# Editing a minibinder against the IAA19 PB1 domain

The target is the PB1 domain of the auxin-responsive protein IAA19 from Arabidopsis thaliana.

Target sequence: LGYVKVSMDGVPYLRKMDLGSSQGYDDLAFALDKLFGFRGIGVALKDGDNCEYVTIYEDKDGDWMLAGDVPWGMFLESCKRLRIMKRSD

Starting binder: SPLITMSMTEDPDTGALRVVISMREDVPGAVEFRLARENGNEYELVIDRDSSGKLIITLYDADGNPVKIEVDITKENPDTLKITVIIN

The predicted pose of the binder on its target:
Amino acid sequence: LGYVKVSMDGVPYLRKMDLGSSQGYDDLAFALDKLFGFRGIGVALKDGDNCEYVTIYEDKDGDWMLAGDVPWGMFLESCKRLRIMKRSD
Amino acid sequence: SPLITMSMTEDPDTGALRVVISMREDVPGAVEFRLARENGNEYELVIDRDSSGKLIITLYDADGNPVKIEVDITKENPDTLKITVIIN
Repeated sequence: LGYVKVSMDGVPYLRKMDLGSSQGYDDLAFALDKLFGFRGIGVALKDGDNCEYVTIYEDKDGDWMLAGDVPWGMFLESCKRLRIMKRSD
Repeated sequence: SPLITMSMTEDPDTGALRVVISMREDVPGAVEFRLARENGNEYELVIDRDSSGKLIITLYDADGNPVKIEVDITKENPDTLKITVIIN
């Protein structure tokens, strides 16, 4: 584990976060909001259908997955990087 | 207001790249920007803090080699820093 890079669509910068310090998807949601100025990412992570953004991650095989689709432990072991992706029409 | 903003201009005569970042003073940890000149040359700009909280600003080229920069840091207002980086 360790630090992963986090990007957000429409934002010109990347952040880093220590996934090991999070205790689950609720903690992740709060940490992501903090990294990008409380833009409602936490709500999007919990309720992806009703939000402007969806959070995805790249796993060890290079496949992009939805954050929240797998158990937290599996996410921690496989996550290479995170992208807060703006939903498109 | 946005937590961090960035604008970038390239001098058409000299090729100097001027990057202006507005960043709230309370932003913790590292912030990274991927930059590209019009000719396609790419850089990674990293803004971080040392253990005392002092800003450390570093530029790397596409090969990961450090690149010399000029940096100016001023307060834009009581809680916001203006960071100007010149890449010649």

Every structure and binding effect here comes from a computer prediction, and none is measured.

## The third strand and its neighbours

Round 1 puts arginine in place of the binder's Glu32, and the variant scores below the starting design. Glu32, on the third strand, forms salt bridges with target Lys5 and Lys16 and a backbone hydrogen bond with Leu14. With arginine, the binder cannot be placed reliably, plausibly because the lysines repel another positive charge.

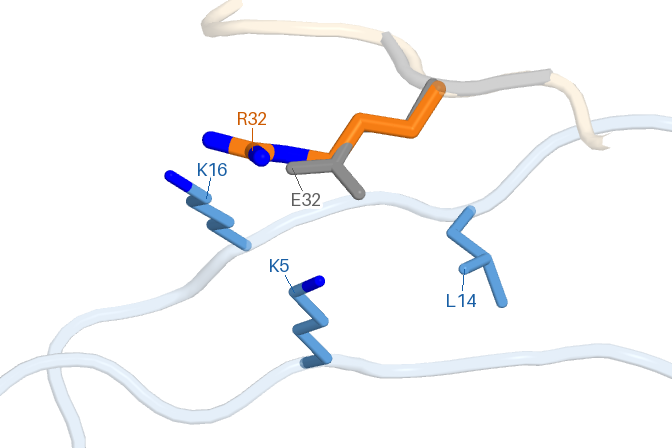
Arginine in place of Glu32, overlaid on the earlier pose near target Lys5, Leu14 and Lys16, with the old side chain gray, the new one orange and target residues blue. Throughout, dashed lines are the polar contacts of just the one model drawn; only those that persist from model to model count as bonds in the text.

Aspartate in place of Glu32, in round 2, is expected to reduce affinity. The binding geometry again becomes uncertain, so negative charge alone is not enough. The shorter side chain may reach the target's lysines poorly.

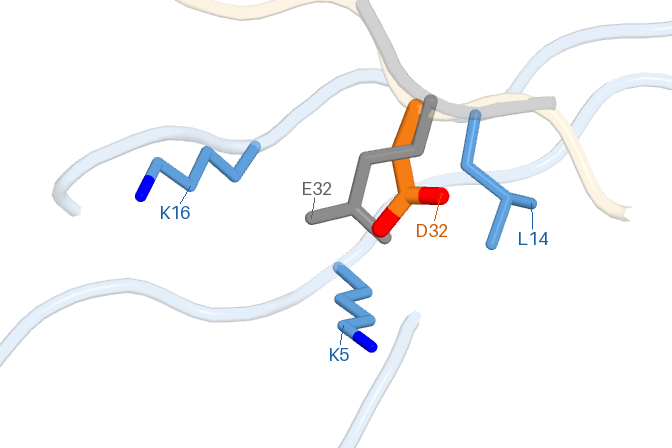
Aspartate in place of Glu32, with target Lys5, Leu14 and Lys16.

Round 3 combines valine in place of Ile4 with phenylalanine in place of Gly29, for a predicted loss. Ile4, on the binder's first strand, rests against target Tyr13, while Gly29, in a loop, only grazes target Arg15. No dependable complex emerges, and either edit could be responsible.

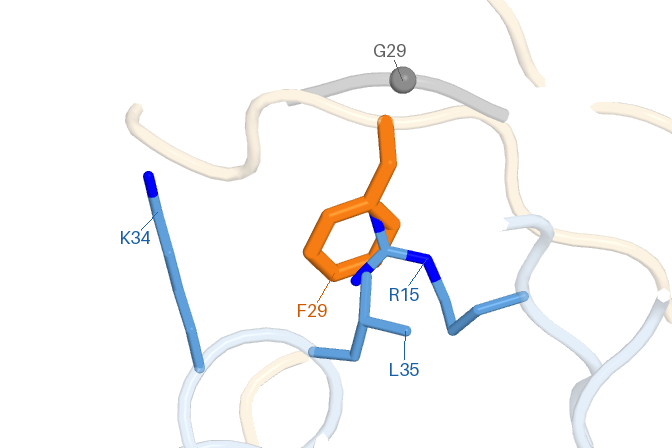
Phenylalanine in place of Gly29, overlaid on the earlier pose near target Arg15, Lys34 and Leu35.

With alanine in place of Phe33, round 4 scores below the start. This third-strand ring lies against target Pro12 and Tyr13, and without it the docking is uncertain. A methyl group probably covers too little of that nonpolar surface.

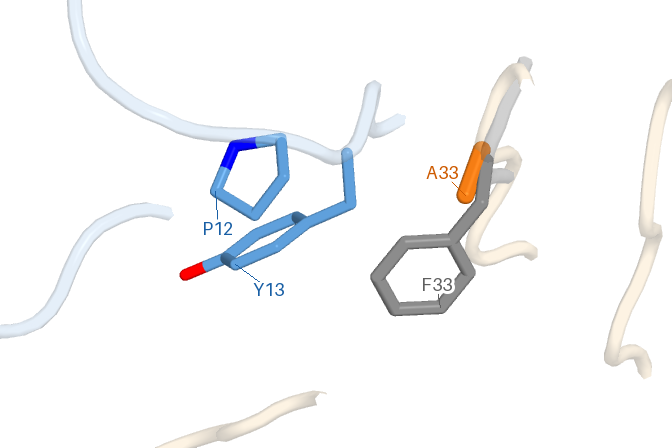
Alanine in place of Phe33, with target Pro12 and Tyr13.

Round 5 tries proline in place of Glu32 and glutamine in place of Glu44, and the pair is expected to reduce affinity. Glu44, on the fourth strand, shares target Lys5 with Glu32. Neither replacement can form a salt bridge, and proline also lacks a backbone NH for strand pairing. The model finds no trustworthy arrangement, and the edits' effects cannot be separated.

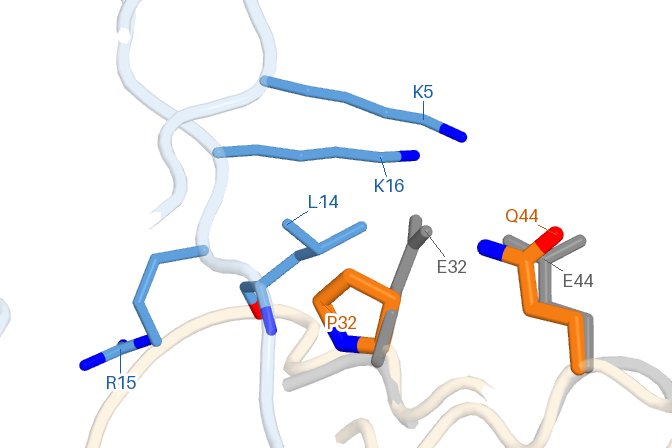
Proline and glutamine in place of Glu32 and Glu44, overlaid on the earlier pose near target Lys5, Leu14, Arg15 and Lys16.

## Around target Tyr13, Arg15 and Phe36

In round 6, phenylalanine in place of Leu3 scores above the start and becomes the current lead. Leu3, in a loop near the binder's N terminus, touches target Phe36 and Gly37. The ring keeps those contacts and also reaches Leu35, suggesting fuller coverage of this hydrophobic helix end. Meanwhile, binder Glu32 loses its salt bridge to Lys16.

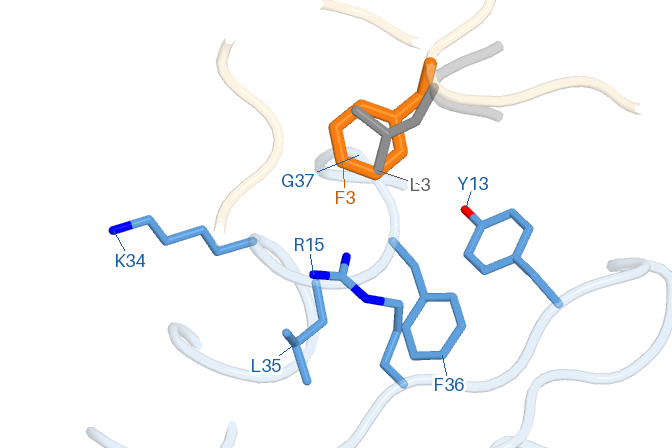
Phenylalanine in place of Leu3, with target Tyr13, Arg15, Lys34, Leu35, Phe36 and Gly37.

Arginine in place of Ala30 gives a large predicted loss in round 7. This binder loop position keeps its backbone hydrogen bond to target Arg15, but the new side chain lies against target Lys16. Repulsion between the positive charges likely outweighs the added contact.

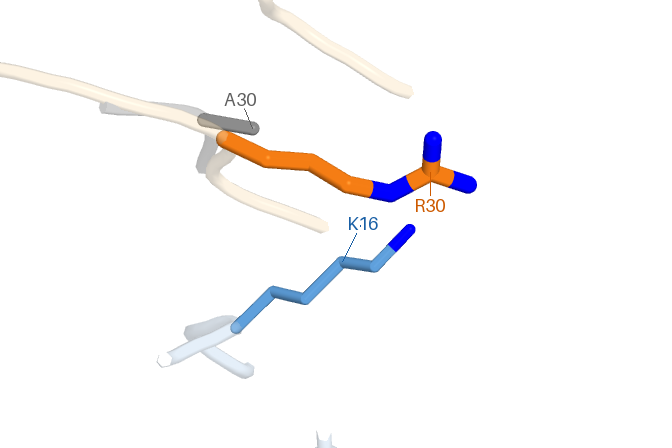
Arginine in place of Ala30, with target Lys16.

Round 8, with leucine in place of Ile4, scores below the current lead. Both side chains touch target Tyr13, so the contacts do not explain the difference. Isoleucine's general preference for strands may matter.

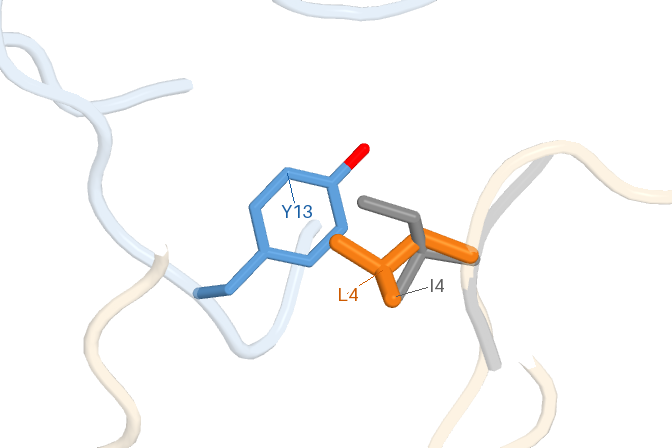
Leucine in place of Ile4, with target Tyr13.

For round 9, arginine in place of Val31 is expected to reduce affinity sharply. Valine, on the binder's third strand, nestles against target Tyr13 and Arg15, whereas the variant has no convincing placement. A long, positive side chain probably suits neither the space nor the neighbouring arginine.

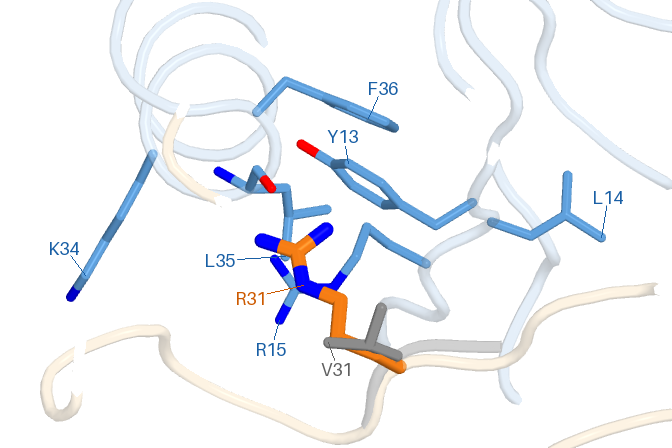
Arginine in place of Val31, overlaid on the earlier pose near target Tyr13, Leu14, Arg15, Lys34, Leu35 and Phe36.

## Along target Lys5, Leu14 and Lys16

Round 10 puts phenylalanine in place of Glu32, a predicted gain that joins Phe3 in the current lead. The salt bridge to target Lys5 goes, but the backbone bond to Leu14 stays, and the ring spreads over Lys5, Leu14, Arg15 and Lys16. Lysine and arginine have hydrocarbon stems beneath their charged tips, and covering this surface appears to be worth more than an exposed ion pair.

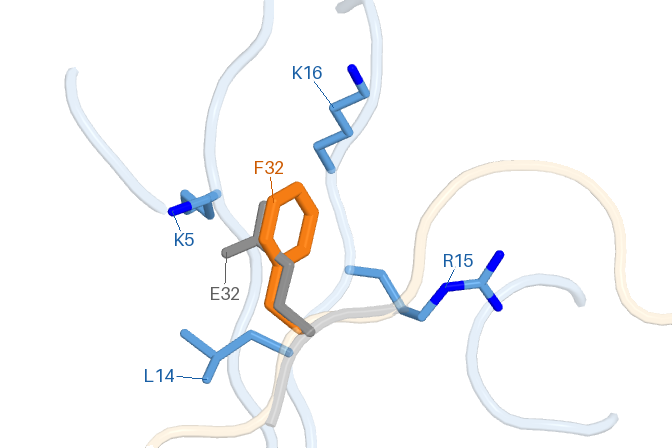
Phenylalanine in place of Glu32, with target Lys5, Leu14, Arg15 and Lys16.

Isoleucine in place of Ala30 and aspartate in place of Glu44 leave round 11 far below the current lead. Ile30 keeps the backbone bond to target Arg15 and adds nothing. Asp44 loses the salt bridge to target Lys5, perhaps for lack of reach, and binder Arg34 slips off target Leu14. Neither edit can be blamed alone.

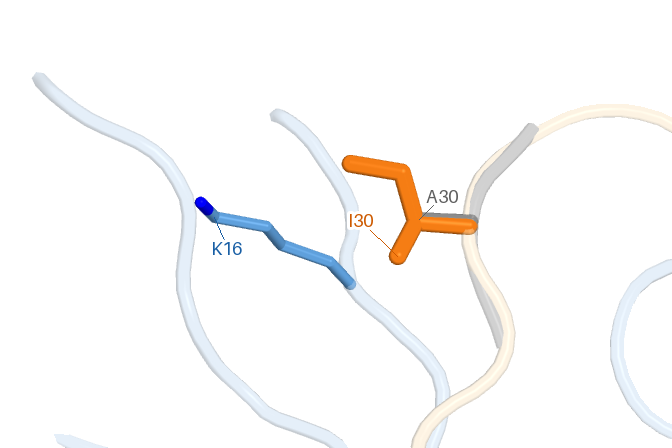
Isoleucine in place of Ala30, with target Lys16.

Round 12 pairs threonine in place of Arg34 with aspartate in place of Glu44, and the predicted loss is large. Arg34, on the binder's third strand, touches target Leu14 but carries a positive charge close to Lys5. Threonine removes that charge, yet neither it nor Asp44 holds a lasting target contact, and binder Phe32 loses touch with Lys5. Sharing Asp44 with the previous round makes that edit a suspect, though it is never tested alone.

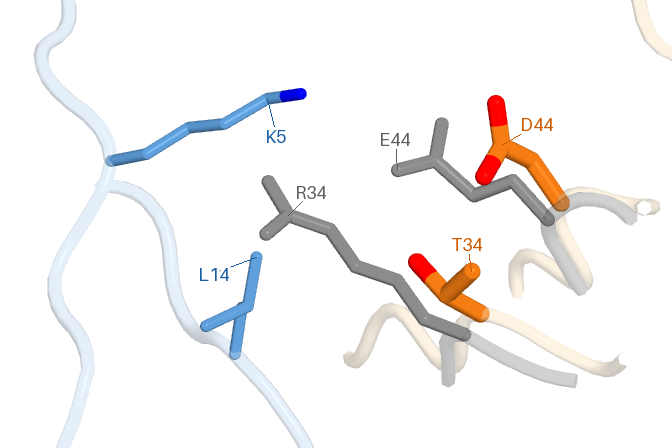
Threonine and aspartate in place of Arg34 and Glu44, with target Lys5 and Leu14.

In round 13, aspartate in place of Ala30 plus glutamate in place of Phe32 is expected to reduce affinity greatly. Both acids form salt bridges with target Lys16, Glu32 also pairs with Lys5, and both positions keep their backbone bonds. However, the ring's broad contact is gone, binder Pro28 loses its backbone hydrogen bond to Arg15, and binder Arg34 leaves Leu14. The new ion pairs apparently cannot compensate.

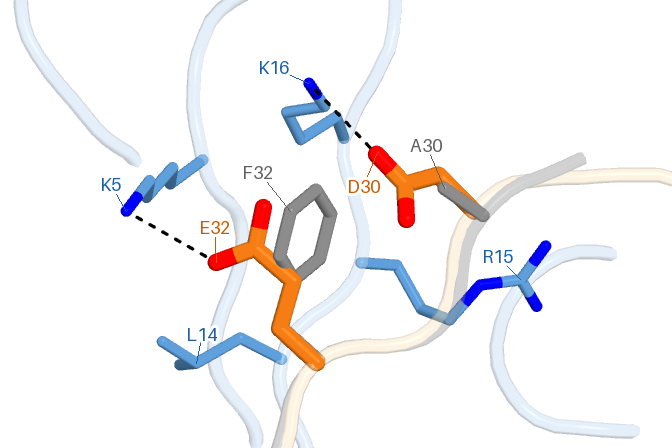
Aspartate and glutamate in place of Ala30 and Phe32, with target Lys5, Leu14, Arg15 and Lys16.

Round 14 has tyrosine in place of Phe32 and glycine in place of Phe33, and scores far below the current lead. The complex is too uncertain for contacts to be read. Glycine removes the ring that meets target Tyr13 and may loosen the strand. Since alanine there already gives a predicted loss, this says little about tyrosine at position 32.

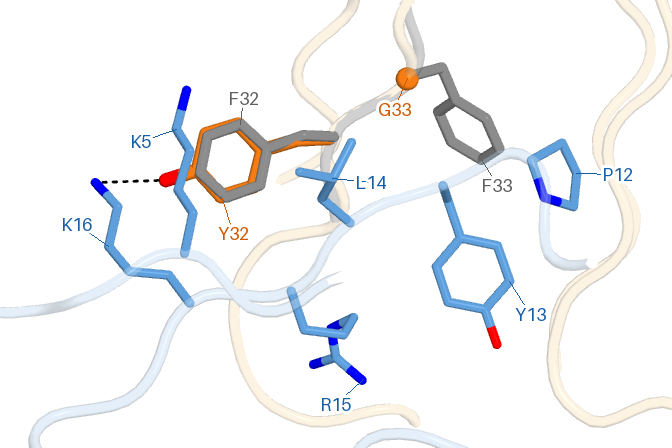
Tyrosine and glycine in place of Phe32 and Phe33, with target Lys5, Pro12, Tyr13, Leu14, Arg15 and Lys16.

Glutamate in place of Ala30, with proline in place of Arg34, brings a predicted gain in round 15, and both enter the current lead. Glu30 keeps the backbone bond to target Arg15 and adds a salt bridge to Lys16. Pro34 still touches target Leu14, without setting a positive charge beside Lys5. Both edits plausibly improve the charge match, but their shares are unknown.

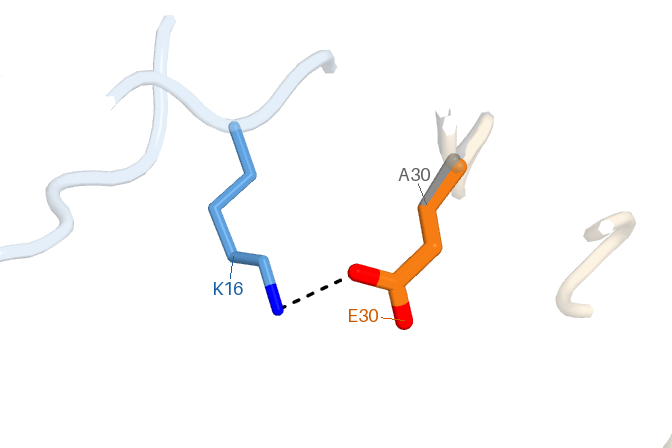
Glutamate in place of Ala30, with target Lys16.

Round 16 puts glutamate in place of Phe32 and scores below the current lead. The backbone bond to target Leu14 persists, the salt bridge to Lys5 returns, and binder Glu30 settles against Lys16. These seem not to make up for the ring's wide coverage, consistent with round 10.

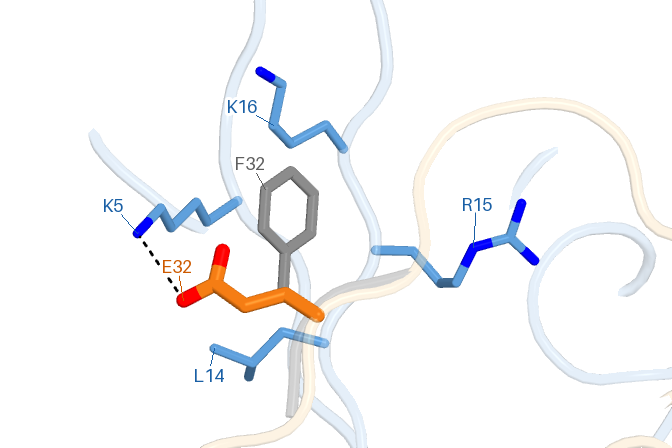
Glutamate in place of Phe32, with target Lys5, Leu14, Arg15 and Lys16.

## The whole interface

The best design is that of round 15, carrying Phe3, Glu30, Phe32 and Pro34. It scores far above the start, and its interface is predicted with confidence.

Final binder: SPFITMSMTEDPDTGALRVVISMREDVPGEVFFPLARENGNEYELVIDRDSSGKLIITLYDADGNPVKIEVDITKENPDTLKITVIIN

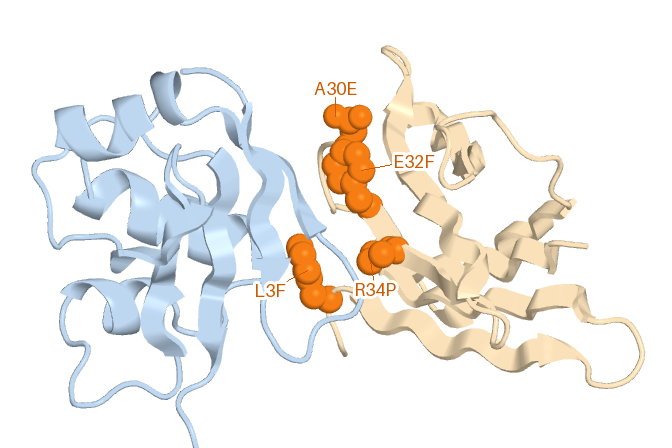
The final complex, with the target pale blue, the binder pale orange and side chains that differ from the start as orange spheres.

The predictions favor a binder whose third strand pairs with the target's backbone at Leu14, with the backbone of binder residues 28 and 30 holding Arg15. They favor phenylalanine at binder position 3 for target Leu35, Phe36 and Gly37, at 32 for Lys5 and the stretch from Leu14 to Lys16, and at 33 for Tyr13. Binder Ile4 and Val31 add nonpolar contact with Tyr13, while Met6 meets Pro12.

Around this core, the favored design has glutamate at 30 for target Lys16, glutamate at 44 for Lys5, and an uncharged proline at 34 against Leu14, although those choices are only tested in combinations.

The predictions argue against arginine at binder positions 30, 31 or 32, shrinking Phe33, leucine at 4 and, less certainly, shortening Glu44. Even on this positively charged face, they favor keeping the ring at 32 over trading it for a salt bridge.